The target is a bacterial Ig-like domain-containing protein from Bacillota. Its site is a patch of beta strands and adjoining loops, approached here by a 93-residue minibinder.

Target sequence: MRKWISAAAVGMALMALVSCGKSDHFDPNTLEQSTVGELSSDVTMRLSQEEFRSVPSELSLVITNHTGEEYTYGSEYHLEVYLDDQWYILPAEEELYFTSIGVMLQPDGINSENIAPEEYREHLPAGHYRVVKEFYGAGGEITAAAEFSISE

Starting binder: SEIEEIEELYERSSRIVRERFPELMERFESAGAFKIDDRIRAIFVFSTDDEDEYDVVILEYKDGELVDLRIESVEEADLYKLGTFALFLRRRR

In silico complex, binder last:
């Protein structure tokens, strides 16, 4: 995803920087706000570890289907960063193209896979983040996320 | 509950695979566990030197007991037949 937020909100960004201090290096004015609405309770995700001192090179993602419906999804994910009480889309450092047909998530099933957040961005400052994925079922697209933190 | 049983058997299967095939874990790609017929199947997928071929460890449980453990070599195009994968394309730069 390669969309950029307009810089029209300079005043809010300045006030946020003053009030929050230097907890991260991202400027919300350079990022697109998340388009994710309500997260699904039908499909949930968890990470094998949720607290780090630096961006992990490898991380296990476990996906659970709590319903009697099947879903399909691909290997795509994106990261978001939490800034000033909102989620923002965190672009990958390099342009990435994902083409995925799908992985099946069976009714009441569990899938897991490894992701490599360090490949997405080599460095992440201290802050609060989430992995976001979309799942496709008979009723359409649903979204799940799993949160993690980087401290220091 | 049914999801709690599947979760427990998934975790048990993960421990078995790590203990029996520790060398495969460096090539781990994905896993799944789900109900199929009267069994619960756990599948662990590992890459090989051939980008179109995978090593797959399959565990099946009946009434909570492990009744099958096998390793198969599976082409990418055939992964969907195992019940947890559809046709799937690689990440690109």
């Amino acid at each position: 995803m390669r969309k950029w937020i307009s810089a029209a909100a300079v005043g809010m960004a300045l006030m946020a920087l003053v009030s929050c201090g230097k907890s991260d290096h991202f400027d919300p004015n350079t990022l697109e706000q998340s388009t994710v609405g309500e997260l699904s309770s039908d499909v949930t995700m968890r990470l094998s570890q949720e607290e780090f001192r630096s961006v992990p090179s490898e991380l296990s993602l476990v996906i659970t289907n709590h319903t009697g419906e099947e879903y399909t999804y691909g290997s795509e994910y994106h990261l978001e960063v939490y800034l000033d009480d909102q989620w923002y889309i965190l672009p990958a450092e390099e342009e990435l193209y994902f083409t995925s047909i799908g992985v099946m998530l069976q009714p009441d099933g569990i899938n897991s896979e490894n992701i490599a957040p360090e490949e997405y961005r080599e460095h992440l400052p201290a802050g609060h983040y989430r992995v976001v994925k979309e799942f496709y079922g008979a009723g359409g697209e649903i979204t799940a996320a799993a949160e993690f933190s980087i401290s220091e | 509950s049914e999801i709690e049983e599947i979760e427990e058997l998934y975790e048990r299967s993960s421990r078995i695979v790590r203990e029996r095939f520790p060398e495969l874990m460096e090539r781990f790609e994905s896993a799944g566990a789900f109900k199929i017929d009267d069994r619960i199947r756990a599948i662990f997928v590992f890459s090989t030197d051939d980008e179109d071929e995978y090593d797959v460890v399959i565990l099946e449980y009946k009434d909570g007991e492990l009744v099958d453990l096998r390793i198969e070599s599976v082409e990418e195009a055939d992964l969907y037949k195992l019940g947890t994968f559809a046709l799937f394309l690689r990440r690109r730069r």

At the start, the binder's first helix lies against target Asp108 and Ile110, its first strand pairs with the backbone of Ile110 and Ser112, and a late loop follows target Gly102 to Gln106. Nothing here is measured; all structures and outcomes are predictions.

## Variant 1: positions 34 and 92

With phenylalanine 34 to isoleucine and arginine 92 to glutamate, predicted affinity stays about level with the starting design, which remains the working design. Ile34 still rests on target Gln106, while Glu92 gives up arginine's contact with target Tyr97. The binder shifts, apparently trading late-loop backbone hydrogen bonds for new helix contacts.

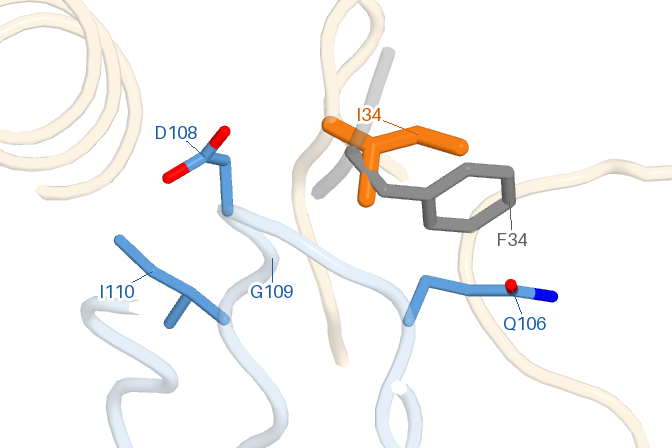
Phenylalanine 34 (gray) to isoleucine (orange), with target Gln106, Asp108 and Ile110 in blue. The close-ups each come from a single predicted structure, whose polar contacts are dashed; the text counts only contacts that most of the models share.

## Variant 2: position 84

For the binder carrying threonine 84 to glycine, modelled association is disfavored relative to the working design. This loop residue keeps its backbone hydrogen bond to target Met104, but the pose moves and the first helix changes partners. Glycine's flexibility may loosen a loop that helps position the binder.

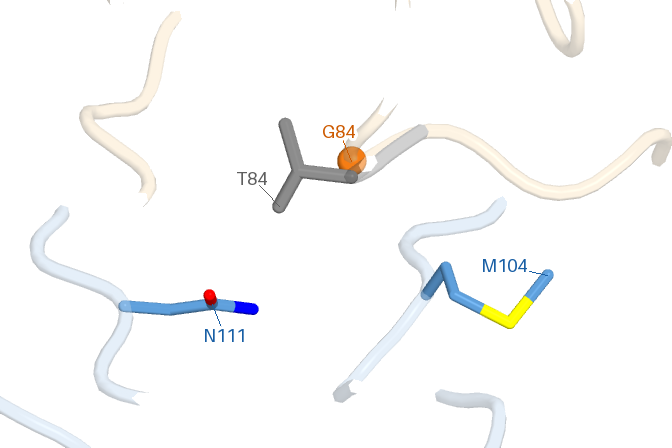
Threonine 84 to glycine, with target Met104 and Asn111.

## Variant 3: position 91

Arginine 91 to glutamine makes no real difference to predicted engagement. Neither side chain holds a steady contact with the target from this loop position, so the charge seems dispensable.

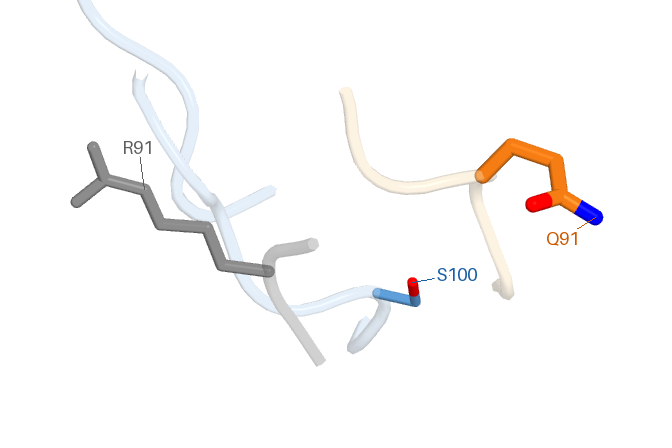
Arginine 91 to glutamine near target Ser100, with the old binder laid onto the new pose.

## Variant 4: position 33

The alanine 33 to valine variant's predicted affinity sinks far below that of the working design. Ala33, in the first strand, pairs with the backbone of target Ile110; with valine, no reliable bound arrangement emerges. A branched side chain may crowd this spot, though there is no dependable structure to confirm that.

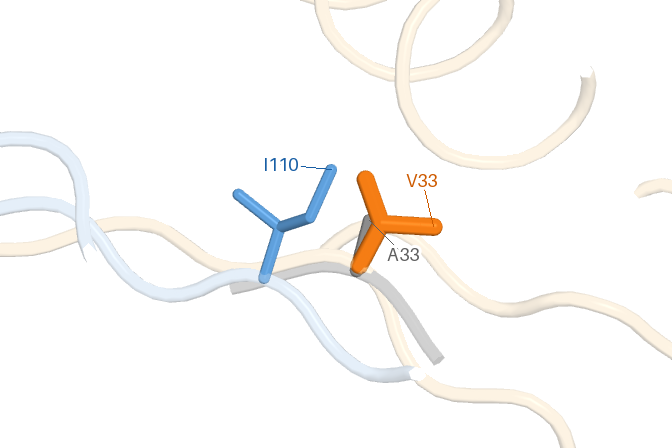
Alanine 33 to valine beside target Ile110, with the variant laid onto the earlier pose.

## Variant 5: positions 32 and 35

With glycine 32 to alanine and lysine 35 to proline, computed association is favored, and this becomes the working design. In the first strand, Gly32 only grazes target Ile110 and Asn111, whereas Ala32 settles against Asn111. Pro35 meets target Asp108, where lysine had no lasting contact. Both edits could also stiffen the backbone, and their contributions cannot be separated.

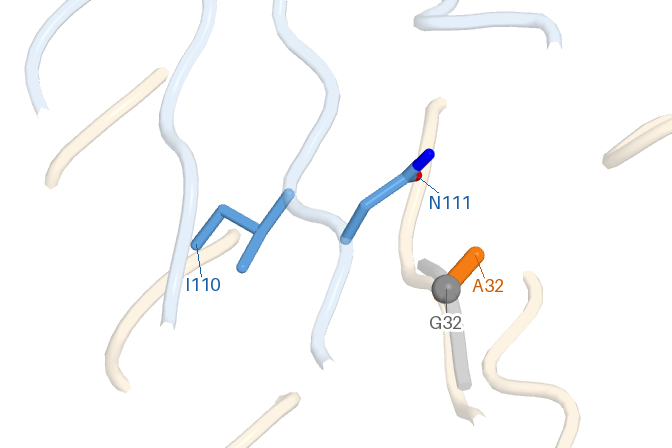
Glycine 32 to alanine, with target Ile110 and Asn111.

## Variant 6: position 30

Serine 30 to leucine improves predicted engagement and is carried forward. The serine, on the first strand, merely brushes target Ser112 and Glu113, while leucine reaches target Val103. Bringing these nonpolar side chains together plausibly shields both from water.

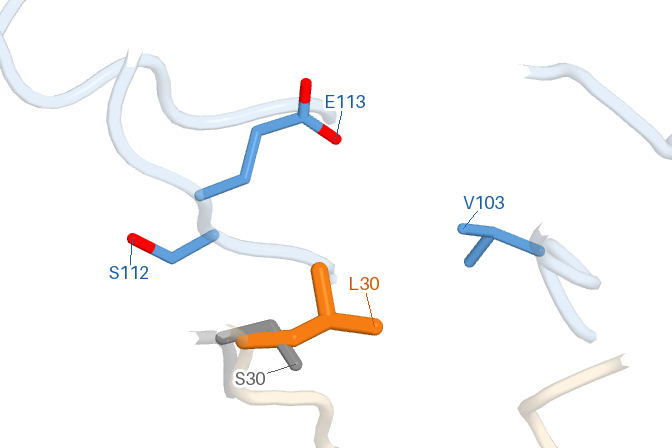
Serine 30 to leucine, with target Val103, Ser112 and Glu113.

## Variant 7: positions 7, 31, 33 and 86

This variant combines glutamate 7 to methionine, alanine 31 to asparagine, alanine 33 to valine and alanine 86 to tyrosine. Its expected affinity falls far below the working design's. Met7 keeps touching target Ile110 but loses the salt bridge that Glu7 makes to target Arg46 at this stage, and binder Pro35 leaves Asp108.

Yet Asn31 adds hydrogen bonds to target Ser112, Tyr86 spreads onto target Thr72, Val103 and Met104, and Val33 keeps its backbone pairing. The contacts alone do not explain so large a drop. Val33 is a suspect, given its effect on its own.

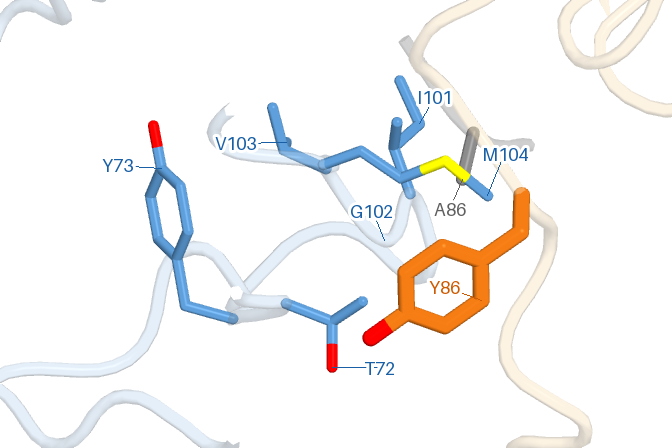
Alanine 86 to tyrosine, with target Thr72, Gly102, Val103 and Met104.

## Variant 8: positions 10, 31, 61 and 86

This variant combines tyrosine 10 to phenylalanine, alanine 31 to glycine, tyrosine 61 to phenylalanine and alanine 86 to valine. Its modelled association is favored, so all four edits join the working design. Phe10 stays against target Ser112 without tyrosine's hydrogen bond, Gly31 preserves the backbone pairing with that serine, and position 61 has no steady target contact either way.

Val86 keeps its backbone bond to target Gly102 and adds contact with Met104. Binder Leu30 and Phe88 gain target Asn111 and Ile101 respectively, while Glu7 loses its salt bridge. Better packing may outweigh the lost polar contacts, but no single edit can take the credit.

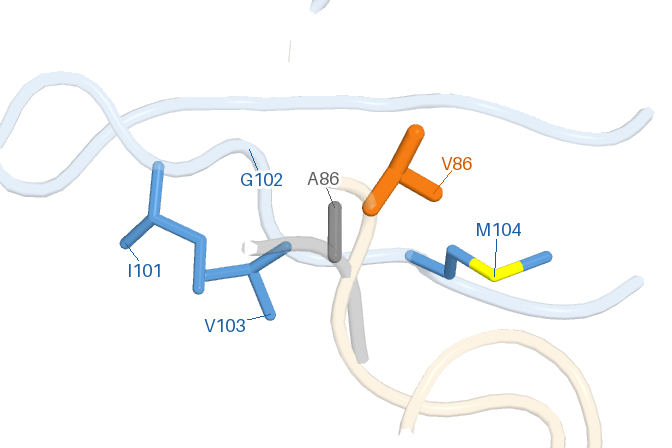
Alanine 86 to valine, with target Ile101 through Met104.

## Variant 9: position 6

Isoleucine 6 to tyrosine brings a large loss in predicted engagement. This helix position still touches target Asp108 and Ile110, but binder Ile3 comes off Asp108 and Leu30 off Asn111. The bulky ring may prevent the surrounding interface from seating properly.

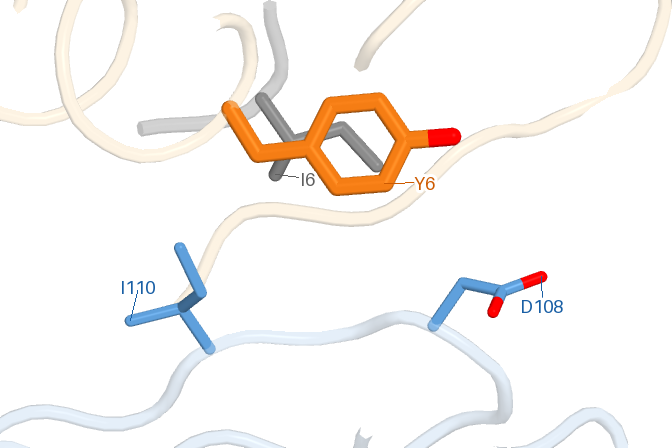
Isoleucine 6 to tyrosine, with target Asp108 and Ile110.

## Variant 10: positions 34 and 88

With phenylalanine 34 to tryptophan and phenylalanine 88 to tyrosine, computed affinity stays about level, and the working design stands. Trp34 keeps the contact with target Gln106. In the loop, Phe88 spans target Ser100 to Gly102 while Tyr88 holds only Ile101, a loss perhaps offset by binder Ala32 meeting Asn111 and Val86 meeting Thr72.

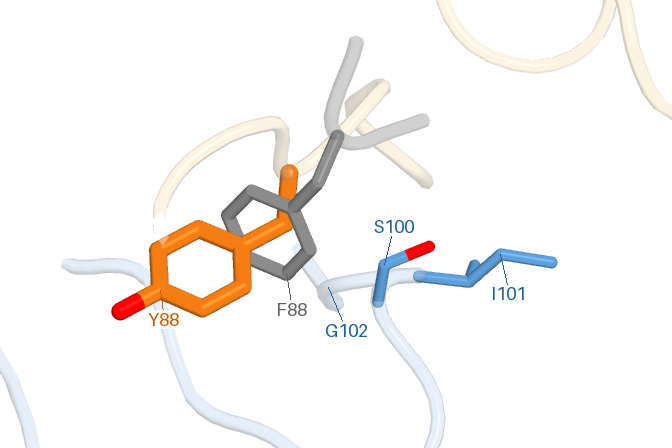
Phenylalanine 88 to tyrosine, with target Ser100, Ile101 and Gly102.

## Variant 11: positions 2, 10, 28 and 76

For the binder carrying glutamate 2 to tyrosine, phenylalanine 10 to aspartate, phenylalanine 28 to tyrosine and glutamate 76 to alanine, predicted association is strongly disfavored. The original residues lie by target Asp108, Ser112, Asn114 and Ile101 respectively, and the variant cannot be placed with confidence. Replacing an interface ring with a short, charged aspartate is a plausible cause, but it is not tested alone.

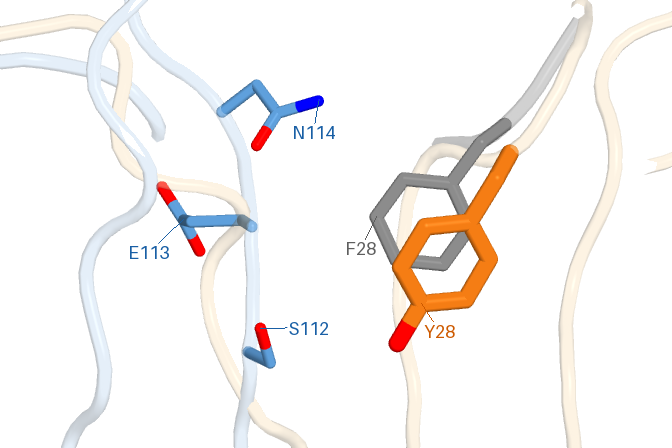
Phenylalanine 28 to tyrosine near target Ser112 through Asn114, with the variant laid onto the earlier pose.

## Variant 12: positions 11 and 30

Glutamate 11 to methionine with leucine 30 to phenylalanine reduces predicted engagement. Met11 drops a marginal contact with target Arg46, and Phe30 touches target Val103 and Asn111 just as leucine does. Despite gains elsewhere, binder Ile6 and Glu7 both leave target Ile110, suggesting that one or both edits disturb the helix's fit.

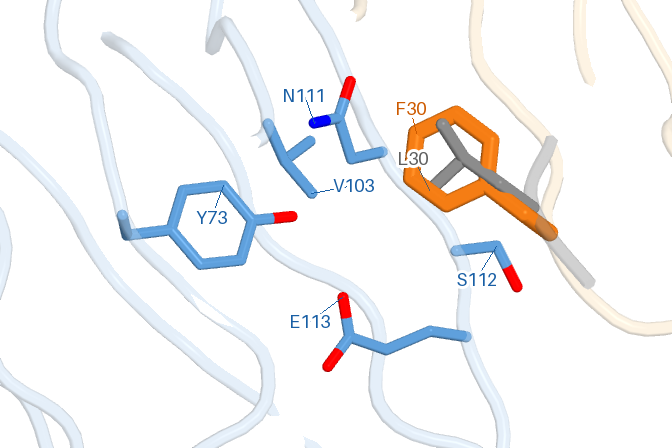
Leucine 30 to phenylalanine, with target Tyr73, Val103 and Asn111.

## Variant 13: position 76

The glutamate 76 to glutamine variant's expected affinity is about level with the working design's, so glutamate stays. Both side chains reach from the second helix to target Ile101, suggesting that this contact does not need the charge.

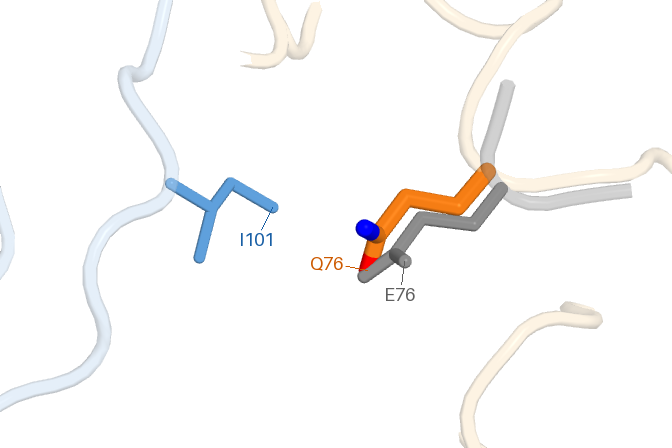
Glutamate 76 to glutamine, with target Ile101.

## Variant 14: position 85

With phenylalanine 85 to methionine, modelled association is on par with the working design, and the edit is not kept. Phe85 covers target Ile101 and Val103, while methionine retains only Ile101. A flexible nonpolar side chain seems adequate at this loop position.

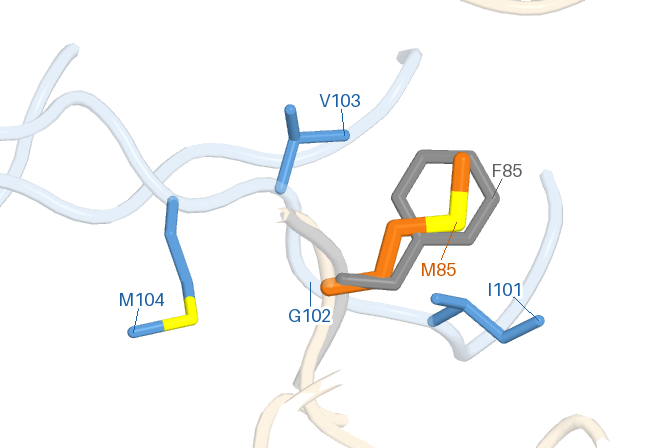
Phenylalanine 85 to methionine, with target Ile101 through Met104.

## Variant 15: position 3

Isoleucine 3 to glutamate leaves predicted engagement essentially unchanged and is not adopted. This helix residue exchanges contacts with target Thr64 and Asp108 for packing and a hydrogen bond at His66, and binder Glu7 regains its salt bridge to target Arg46. The polar gains appear to balance the lost packing.

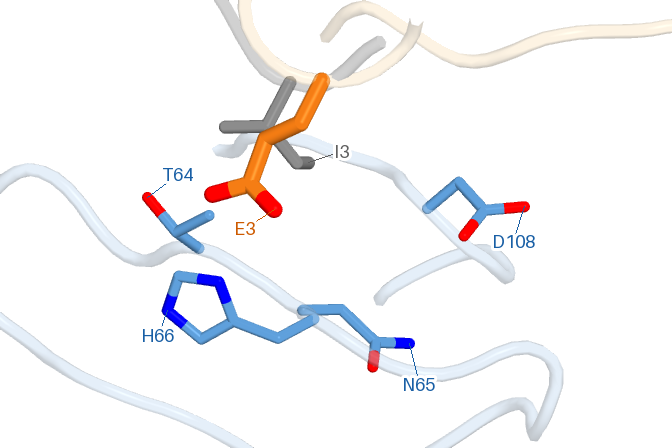
Isoleucine 3 to glutamate, with target Thr64, His66 and Asp108.

## Variant 16: positions 7 and 10

With glutamate 7 to aspartate and phenylalanine 10 to tyrosine, computed affinity drops far below the working design's. Asp7 leaves target Ile110 to hydrogen-bond with Ser60, and Tyr10 extends from target Ser112 to Glu113 and Asn114. The binder shifts, separating its Ile6 from Asp108 and Leu30 from Asn111, and breaking Thr84's backbone bond to target Met104. Earlier designs tolerate Tyr10, so the shorter, less helix-friendly aspartate, or the combination, may be responsible.

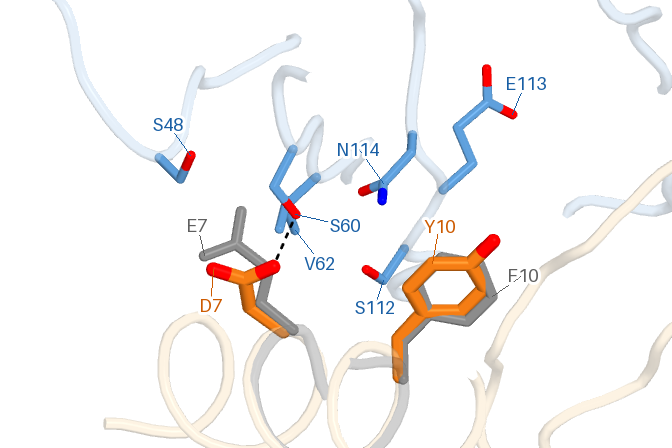
Glutamate 7 to aspartate and phenylalanine 10 to tyrosine near target Ser60 and Ser112 through Asn114, with the old binder laid onto the new pose.

## What the predictions favor

The best design is variant 8, predicted to bind far better than the start. Its changed residues are Phe10, Leu30, Gly31, Ala32, Pro35, Phe61 and Val86.

Final binder: SEIEEIEELFERSSRIVRERFPELMERFELGAAFPIDDRIRAIFVFSTDDEDEYDVVILEFKDGELVDLRIESVEEADLYKLGTFVLFLRRRR

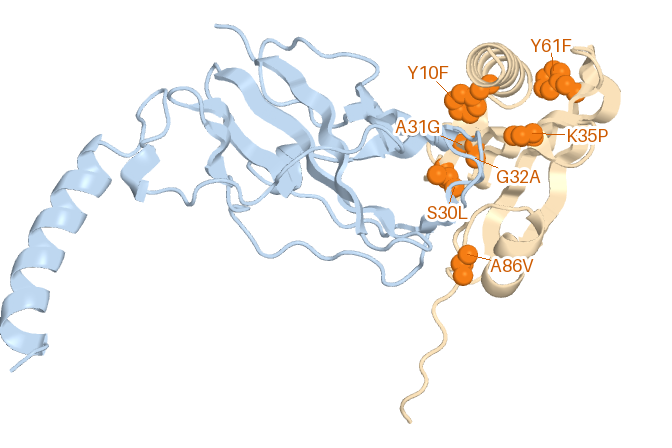
The final complex, with the target pale blue, the binder pale orange and side chains that differ from the start as orange spheres.

The predictions favor backbone hydrogen bonding along two stretches: binder Gly31 and Ala33 with target Ser112 and Ile110, and binder Gly83, Thr84 and Val86 with target Gln106, Met104 and Gly102. Around these they favor snug nonpolar packing, most clearly leucine at 30 against target Val103. Small residues at 31 to 33, proline at 35, valine at 86 and phenylalanine at 10 also suit the site, although most are tested only in groups. On the first helix, Ile6 and Glu7 are worth keeping against target Ile110.

Binder positions 3, 34, 76, 85, 88, 91 and 92 tolerate the replacements tried. The predictions argue against valine at 33, tyrosine at 6 and glycine at 84, and less directly against aspartate at 7 or 10 and the pairing of Met11 with Phe30. Extra contacts from a bigger side chain are no guarantee of better predicted binding, especially when neighboring residues lose theirs.